Changing a minibinder against a DUF4402 domain-containing protein from Altererythrobacter

Target sequence: MIRPIRAVSVADLSFGRLALAMGGAGGGTVTIDPRGGPGAYSGVVRPACGAEPSCLPHPARFAVSGEPGRSYRVLLPDTVEARGQRSAARLTVHALSLHSVASAGTASGLLDAEGEGAFSVGGTLTVGALASPDIYHASVPVTVTYD

Starting binder, 94 residues: MRITLYPPNEGKRRRLELDEDDGRYEAFYFYDKNGRLVMLDIEERPSDDDDDDDDDYIEYVFFFDENGRLVEGYNDDDNGDFDPSDFDLDRFLR

Structure prediction before any mutation:
Amino acid sequence: MIRPIRAVSVADLSFGRLALAMGGAGGGTVTIDPRGGPGAYSGVVRPACGAEPSCLPHPARFAVSGEPGRSYRVLLPDTVEARGQRSAARLTVHALSLHSVASAGTASGLLDAEGEGAFSVGGTLTVGALASPDIYHASVPVTVTYD
Amino acid sequence: MRITLYPPNEGKRRRLELDEDDGRYEAFYFYDKNGRLVMLDIEERPSDDDDDDDDDYIEYVFFFDENGRLVEGYNDDDNGDFDPSDFDLDRFLR
Repeated sequence: MIRPIRAVSVADLSFGRLALAMGGAGGGTVTIDPRGGPGAYSGVVRPACGAEPSCLPHPARFAVSGEPGRSYRVLLPDTVEARGQRSAARLTVHALSLHSVASAGTASGLLDAEGEGAFSVGGTLTVGALASPDIYHASVPVTVTYD
Repeated sequence: MRITLYPPNEGKRRRLELDEDDGRYEAFYFYDKNGRLVMLDIEERPSDDDDDDDDDYIEYVFFFDENGRLVEGYNDDDNGDFDPSDFDLDRFLR
């Protein structure tokens, strides 16, 4: 019998706190590397906070459990929309990217001798020209399957 | 996930931390170039939550008009049942 594979969210994907720059006519982007580190900003989007830990961006992190030594794949959506609470404006999360602690061949990841693994997910947030200050919500569905 | 988008930061930046009996709060103040408060973002970590996770908080966002009056308030923990008058906002406006 093979153990079912499961992924549990340890940390959610966060683009940190963001502000619009004055005078820009377009939108902007924020890109988060799945390995961590500072965000990459372009266009009219700026980080809004200082170095406080609660304000910094970070990738999503997942713990995986299943059959020891088996490889697995992580399935990510092409895009998801983030919807504002105040307005009908939408932000786009896309270019989702994966980093796993261990991998083999073309597989996304590899479970260790205890049947455990881990992976992180980064991505790009696009803030359109019509976006307004608001709280936006999105859900990024993540699926794992044996390879 | 939540994504908080702030207005352009043309005025002073202000941050406040409060430790109260009902929880810990961190507030971020955003002002326009005339020094008027435009947006107030407050993170609440309730005291009955013994979790150390920085991502485990309730976020409140308040918007103000050009006369300094509260126009709208929202939180991310409620499907539209949040009433801004039920939140003790005055301790953040002093």

In the starting model, the binder's first strand lay between two stretches of the target, pairing its backbone with L18 and L20 on one side and D134, Y136 and A138 on the other. The binder's later strands faced target R17, I135, Q85 and R86. All structures here were modeled, and every effect on binding is a prediction drawn from them. Each step was compared with the baseline, the best design up to that point.

Step 1, R2M + P7V, was predicted to weaken binding sharply. In the binder, R2 had only grazed target I135, Y136 and H137, while P7, just past the first strand, had rested on target P133. The variant could not be placed on the target with confidence. Proline restricts the backbone and may have shaped the exit from the strand, but either change could have been responsible.

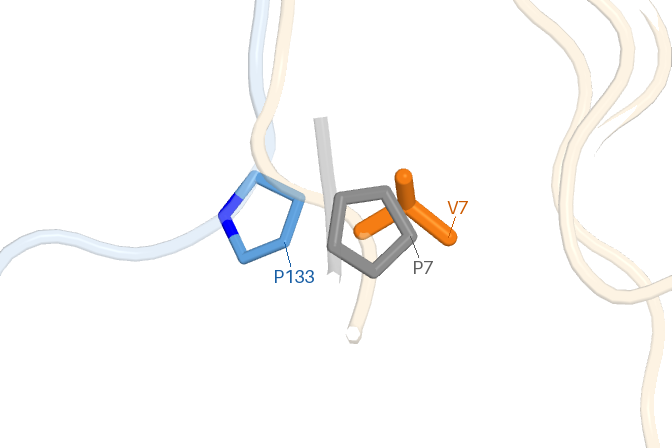
P7V near target P133, with the variant laid onto the earlier pose; in close-ups the old side chain is gray, the new one orange and target residues blue. The close-ups each come from a single predicted structure, whose polar contacts are dashed; the text counts only contacts that most of the models share.

Step 2 tried L5H + F28Q, and predicted binding fell steeply. Binder L5 had nestled among target L18, A19, L20, A131, P133 and Y136, and binder F28 had touched target C49. No reliable pose emerged. Both changes put polar groups where hydrocarbon had met the target, and histidine may have been a poor fit for the largely nonpolar surroundings of L5.

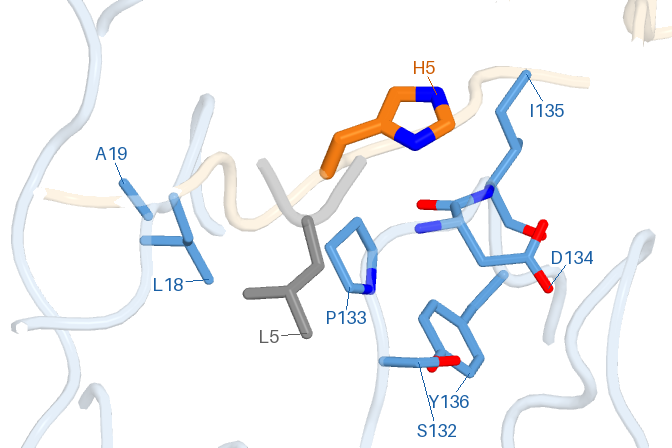
L5H overlaid on the earlier pose, with target L18, A19 and S132 through Y136.

In step 3, R13D + V61W was predicted to strengthen binding greatly. On the binder's fifth strand, V61 had reached only target I135, whereas the broad tryptophan ring covered P133, D134 and I135. Binder D13 had no lasting contact, giving up the arginine's hydrogen bond to the backbone of target A48. Elsewhere, binder Y74 gained a hydrogen bond to target D134, and binder D41 lost its salt bridge with target R17. The wider packing of W61 seemed the likelier source of the gain, though it was not tested alone. This design became the baseline.

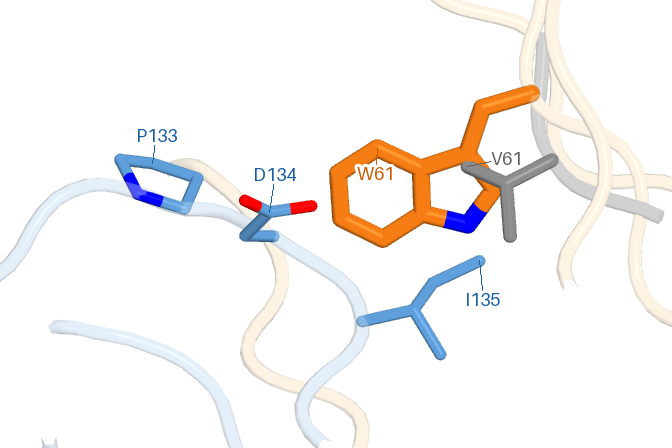
V61W beside target P133, D134 and I135.

L5N + D76R, step 4, was predicted to weaken binding severely, and the model found no dependable pose. Asparagine offered a small polar amide to the target's L18 and L20, where leucine had packed. Binder D76, in a loop against target I135 and H137, also grew and reversed its charge. Either could have hurt, although polar replacements of L5 had now featured in two large losses.

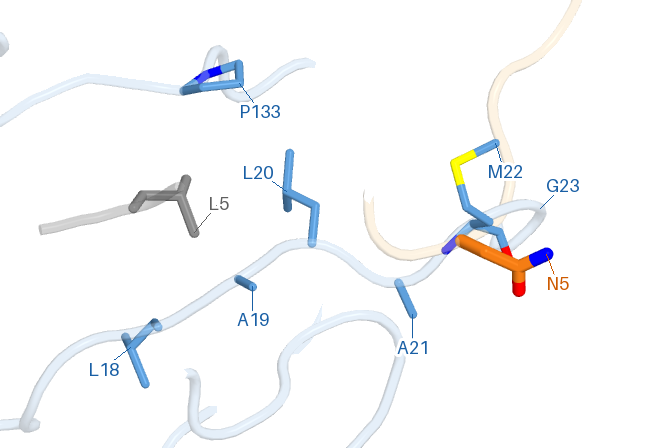
L5N superposed on the earlier pose, near target L18 through G23 and P133.

Step 5 combined P7V + D55N and brought a large predicted weakening. Binder D55 had scarcely reached target D12, so neutralizing it looked mild, while binder P7 had again been lying against target P133. The variant's position was too uncertain to read contacts from. A similar result with a different partner strengthened the suspicion that valine could not stand in for this proline.

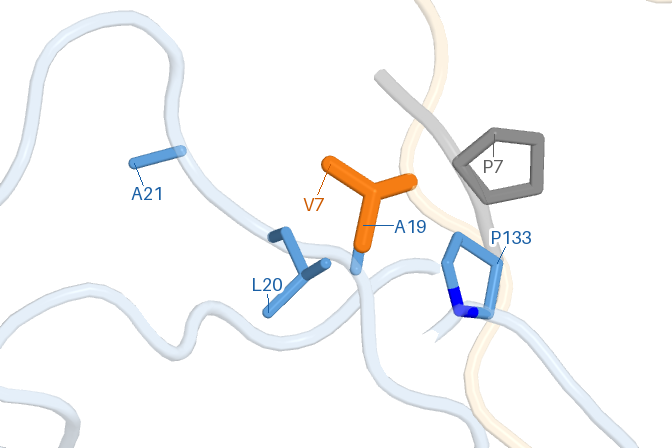
P7V placed on the earlier pose, with target A19, L20, A21 and P133.

With Y6L + R15Y in step 6, binding was predicted to weaken. Binder Y6 had spread over target R17, A19 and A48; leucine kept only the packing on R17 and the backbone bond to L18. On the second strand, binder R15 had formed a salt bridge with target E52, which the uncharged tyrosine merely brushed. Both positions lost contacts, and their shares of the cost could not be separated.

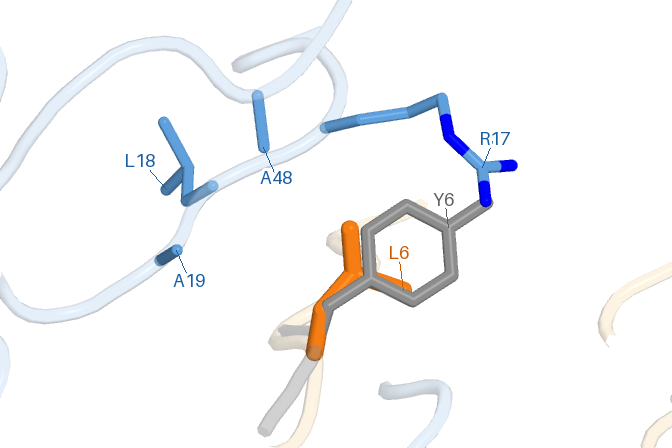
Y6L among target R17, L18, A19 and A48.

Step 7, D13L + Y74F, was predicted to strengthen binding. Removing the hydroxyl from binder Y74 ended its hydrogen bond to target D134, but the ring stayed on Q85 and R86 and now also met I135. The binder's new L13 lightly touched target A48, where aspartate had made no steady contact. Binder D41 also regained its salt bridge with target R17. Nonpolar contact at these edges may have been worth more than the lost hydrogen bond. Both changes were carried forward.

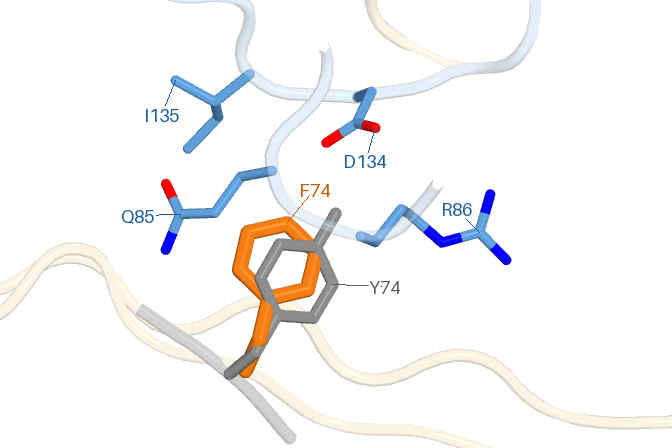
Y74F with target Q85, R86, D134 and I135.

Step 8 introduced E43Y + E59Y, which was predicted to weaken binding markedly. Both binder glutamates had formed salt bridges with target R17. Y43 still hydrogen-bonded to that arginine and packed against it and target S54, but Y59 made no stable contact. Neutral rings apparently could not make up for the loss of negative charge around R17.

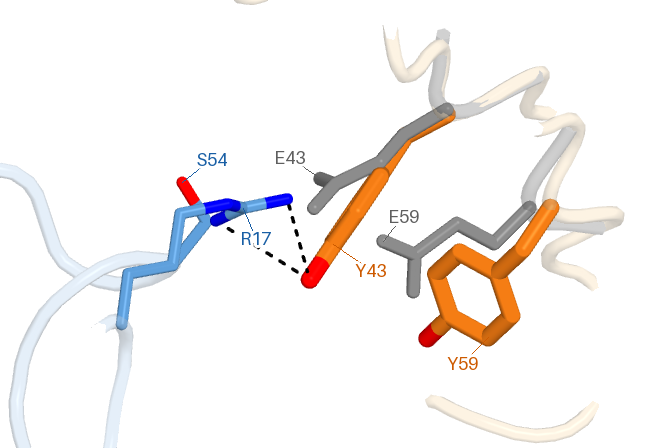
E43Y + E59Y near target R17 and S54, with the old binder laid onto the new pose.

A large drop in predicted binding followed M1Q + K33L in step 9. Binder M1 had sat among target L13, F15, V93 and A138, whereas binder K33 had only skimmed target M22. The variant had no trustworthy pose. Glutamine is about as long as methionine but ends in a polar amide, so a mismatch with that hydrophobic patch was the more natural, if unproven, explanation.

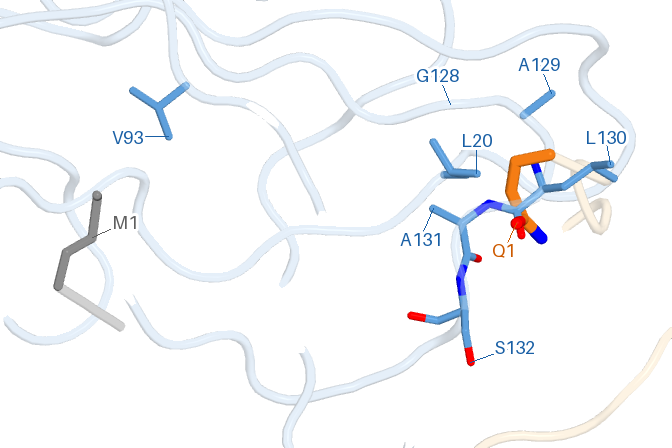
M1Q overlaid on the earlier pose, with target L20, V93 and G128 through S132.

In step 10, E43D + F74V left predicted binding about the same. Binder D43, though shorter than glutamate, preserved the salt bridge with target R17. Binder V74 still touched target R86 but no longer reached Q85 or I135. Set beside step 8, this suggested that charge mattered more than length at position 43, and that position 74 could manage without a ring. The baseline stayed as it was.

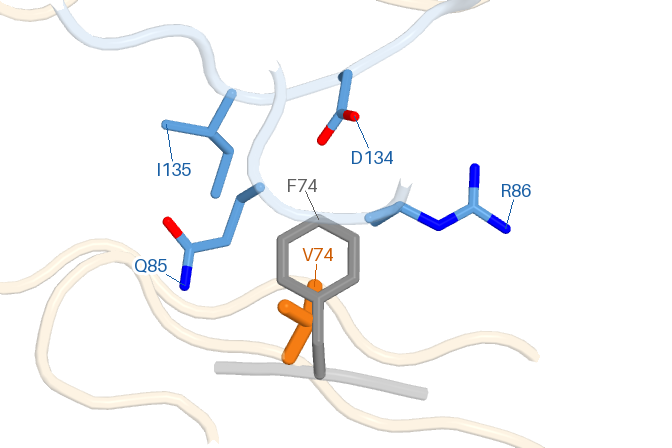
F74V next to target Q85, R86, D134 and I135.

Y6A + D90S, step 11, was likewise predicted to leave binding essentially unchanged, and was not kept. Binder A6 lost the tyrosine's hydrogen bond to target R17 and its packing on R17 and A48, yet held the backbone bond to L18. Binder position 90 had no steady contact before or after. The tyrosine ring thus seemed dispensable here, so the loss in step 6 may have come from R15Y or from leucine's particular shape.

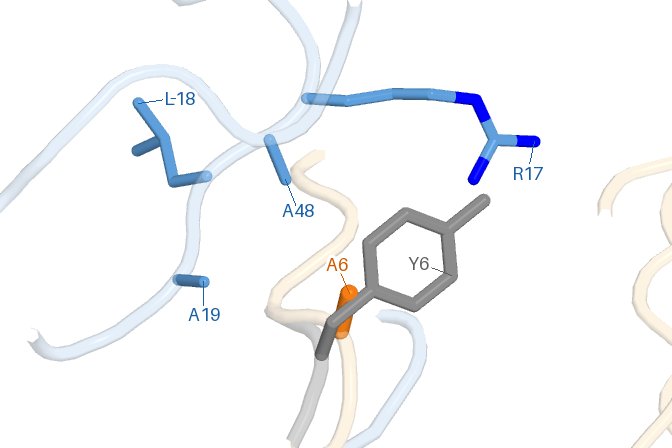
Y6A alongside target R17, L18, A19 and A48.

For step 12, N9Q + F30L, the prediction was stronger binding. In the loop after the binder's first strand, N9 had made backbone hydrogen bonds with target L20 and M22; the backbone of Q9 bonded to target R46 instead. Binder position 30 stayed clear of the target with either side chain. Binder L5 gained packing on target L20 while leaving V127 and A131, hinting at a small resettling, but the contacts did not clearly explain the gain. The pair joined the baseline.

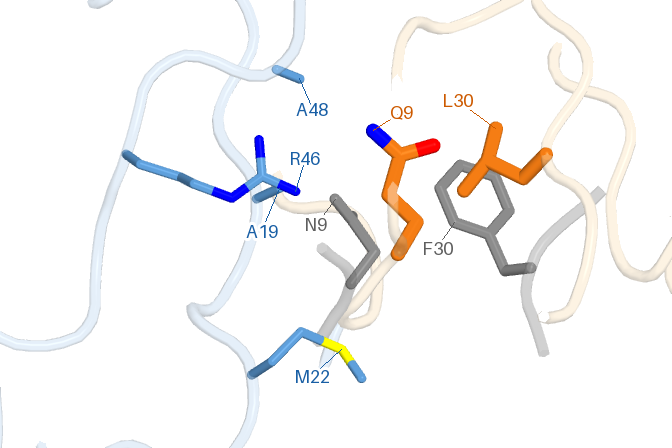
N9Q + F30L, shown with target A19, M22, R46 and A48.

Step 13 made R15K + W61A and was predicted to weaken binding. Binder K15 kept the arginine's packing on target E52 and added a salt bridge to it. Binder A61, however, hardly reached target I135, leaving behind the tryptophan's coverage of P133 and D134. That lost surface was the more plausible cause, in keeping with step 3.

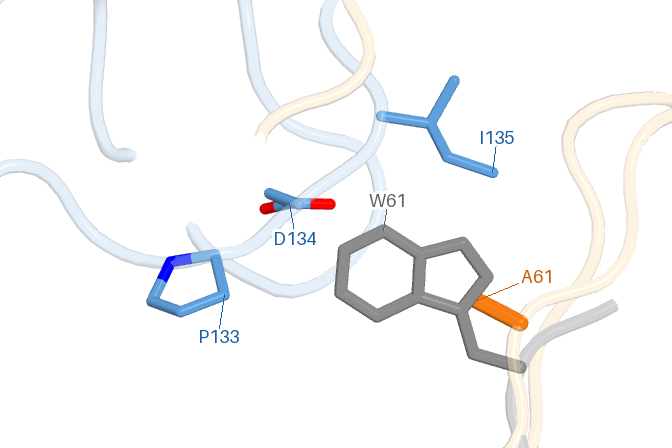
W61A facing target P133, D134 and I135.

R2L + E43W in step 14 was predicted to weaken binding substantially. Binder R2 had lain on target I135 and H137; L2 instead made backbone bonds with target L13 and F15. Binder L5 also lost its packing on target L20 and Y136, suggesting that the first strand had shifted. Binder W43 packed on target R17 and S54 but could form no salt bridge. As in step 8, an aromatic replacement for this acid accompanied a large loss, though the strand's movement may also have counted.

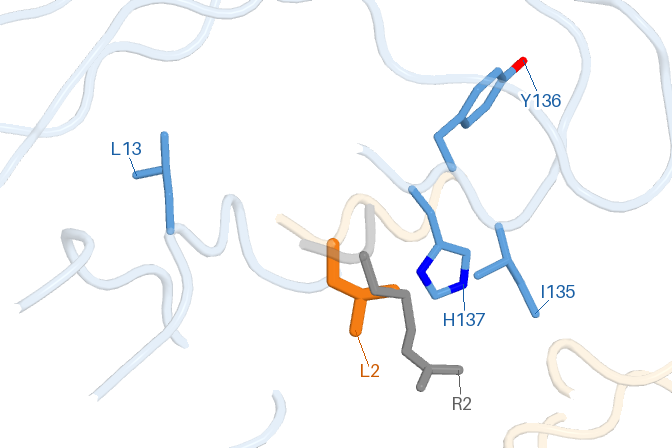
R2L with target L13, I135, Y136 and H137.

Step 15 paired R15K + D41L, and binding was predicted to weaken drastically. Binder R15 had touched target E52, and binder D41, on the fourth strand, had formed a salt bridge with target R17. No convincing pose remained. Because lysine had kept the E52 contact in step 13, suspicion fell more on removing the acid.

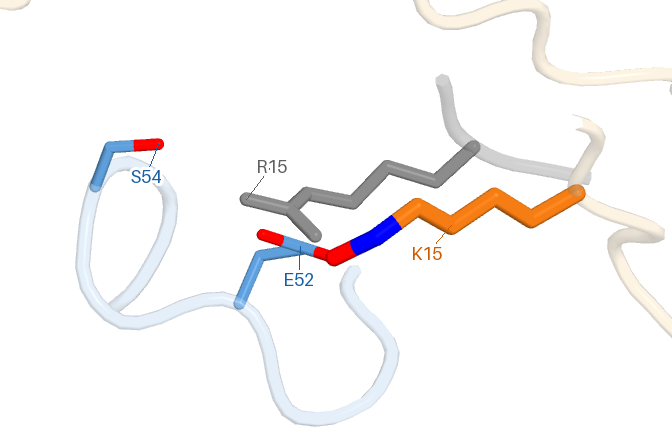
R15K near target E52 and S54.

Predicted binding was also far weaker in step 16, with R2Y + D41G, and the variant's placement was uncertain. Tyrosine replaced the binder arginine that had rested on target I135 and H137. Glycine removed the carboxylate facing target R17 and may have loosened the binder's sheet. Both positions had figured in earlier large losses, so neither could be singled out.

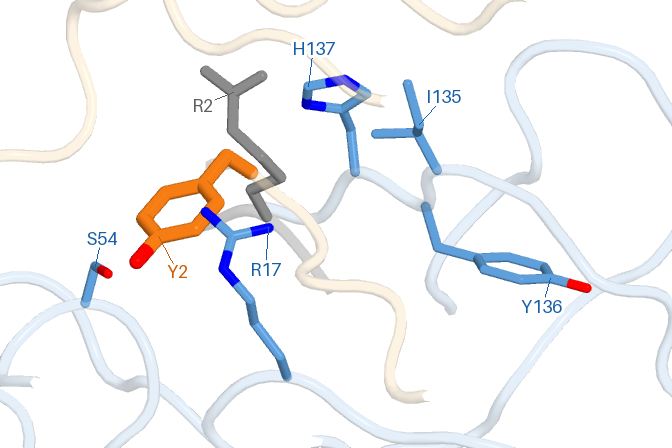
R2Y superposed on the earlier pose, with target R17, S54, I135, Y136 and H137.

In step 17, L5F + E10I was predicted to weaken binding heavily, again without a credible pose. Binder E10 had made only glancing contact with target M22, while binder L5 had fitted between target L18, A19, L20 and Y136. Phenylalanine is hydrophobic, but larger and flatter than leucine. Together with the histidine and asparagine results, this suggested that the site selects for shape as well as nonpolar character.

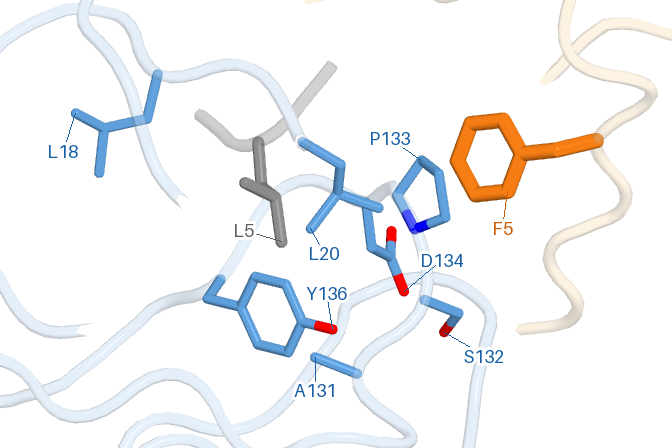
L5F placed on the earlier pose, among target L18, L20, A131 through D134 and Y136.

Step 18, Y6V + W61A, was predicted to weaken binding by a wide margin. Binder V6 kept its backbone bond to target L18 and its packing on A19, but lost the backbone bond to L20 and the contacts with R17 and A48. Binder A61 touched only target I135. The drop exceeded that of step 13, which shared W61A. Since alanine had been tolerated at position 6, valine's branching may have fitted poorly, or the ring may have mattered more once W61 was gone.

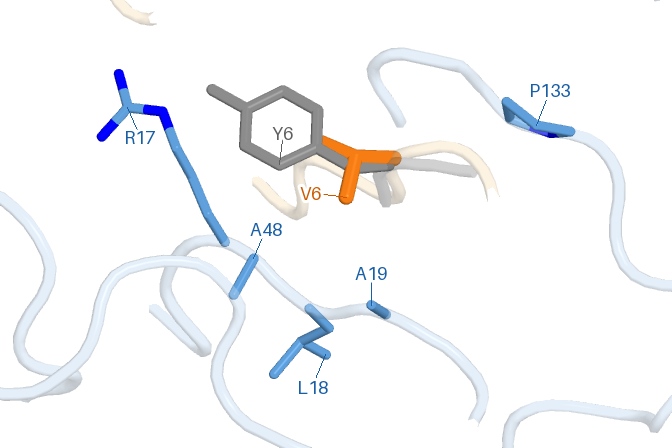
Y6V beside target R17, L18, A19, A48 and P133.

The best design overall came from step 12. It differed from the start by N9Q + R13L + F30L + V61W + Y74F, had a confidently modeled interface, and was predicted to bind far more strongly.

Final binder: MRITLYPPQEGKLRRLELDEDDGRYEAFYLYDKNGRLVMLDIEERPSDDDDDDDDDYIEYWFFFDENGRLVEGFNDDDNGDFDPSDFDLDRFLR

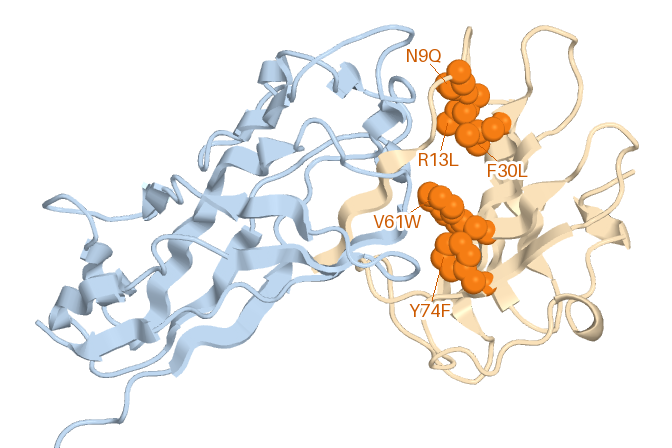
The final complex, with the target pale blue, the binder pale orange and side chains that differ from the start as orange spheres.

For this target, the predictions favor a first strand that pairs its backbone with target L18, L20, D134, Y136 and A138 and presents well-fitted hydrophobic side chains. Binder M1 lay against target L13, F15 and V93, binder I3 (never varied) against F15 and L125, and binder L5 against L18, L20 and Y136. They also favor keeping binder R2 over target I135 and H137, and binder P7 against target P133.

Beside that strand, the models favor acids at binder positions 41, 43 and 59 around target R17, with either aspartate or glutamate at 43. They prefer a large side chain such as tryptophan at binder position 61, over target P133 through I135, and accept phenylalanine or valine at 74, near target R86. Binder position 6 tolerated alanine, although variants with leucine or valine there fared worse.

The predictions argue against polar residues at binder positions 1 and 5, a bulky ring at 5, valine at 7, alanine at 61, uncharged replacements for R2, and loss of the acids facing target R17. Because every step made two changes, these preferences are inferences, firmest where different pairings pointed the same way.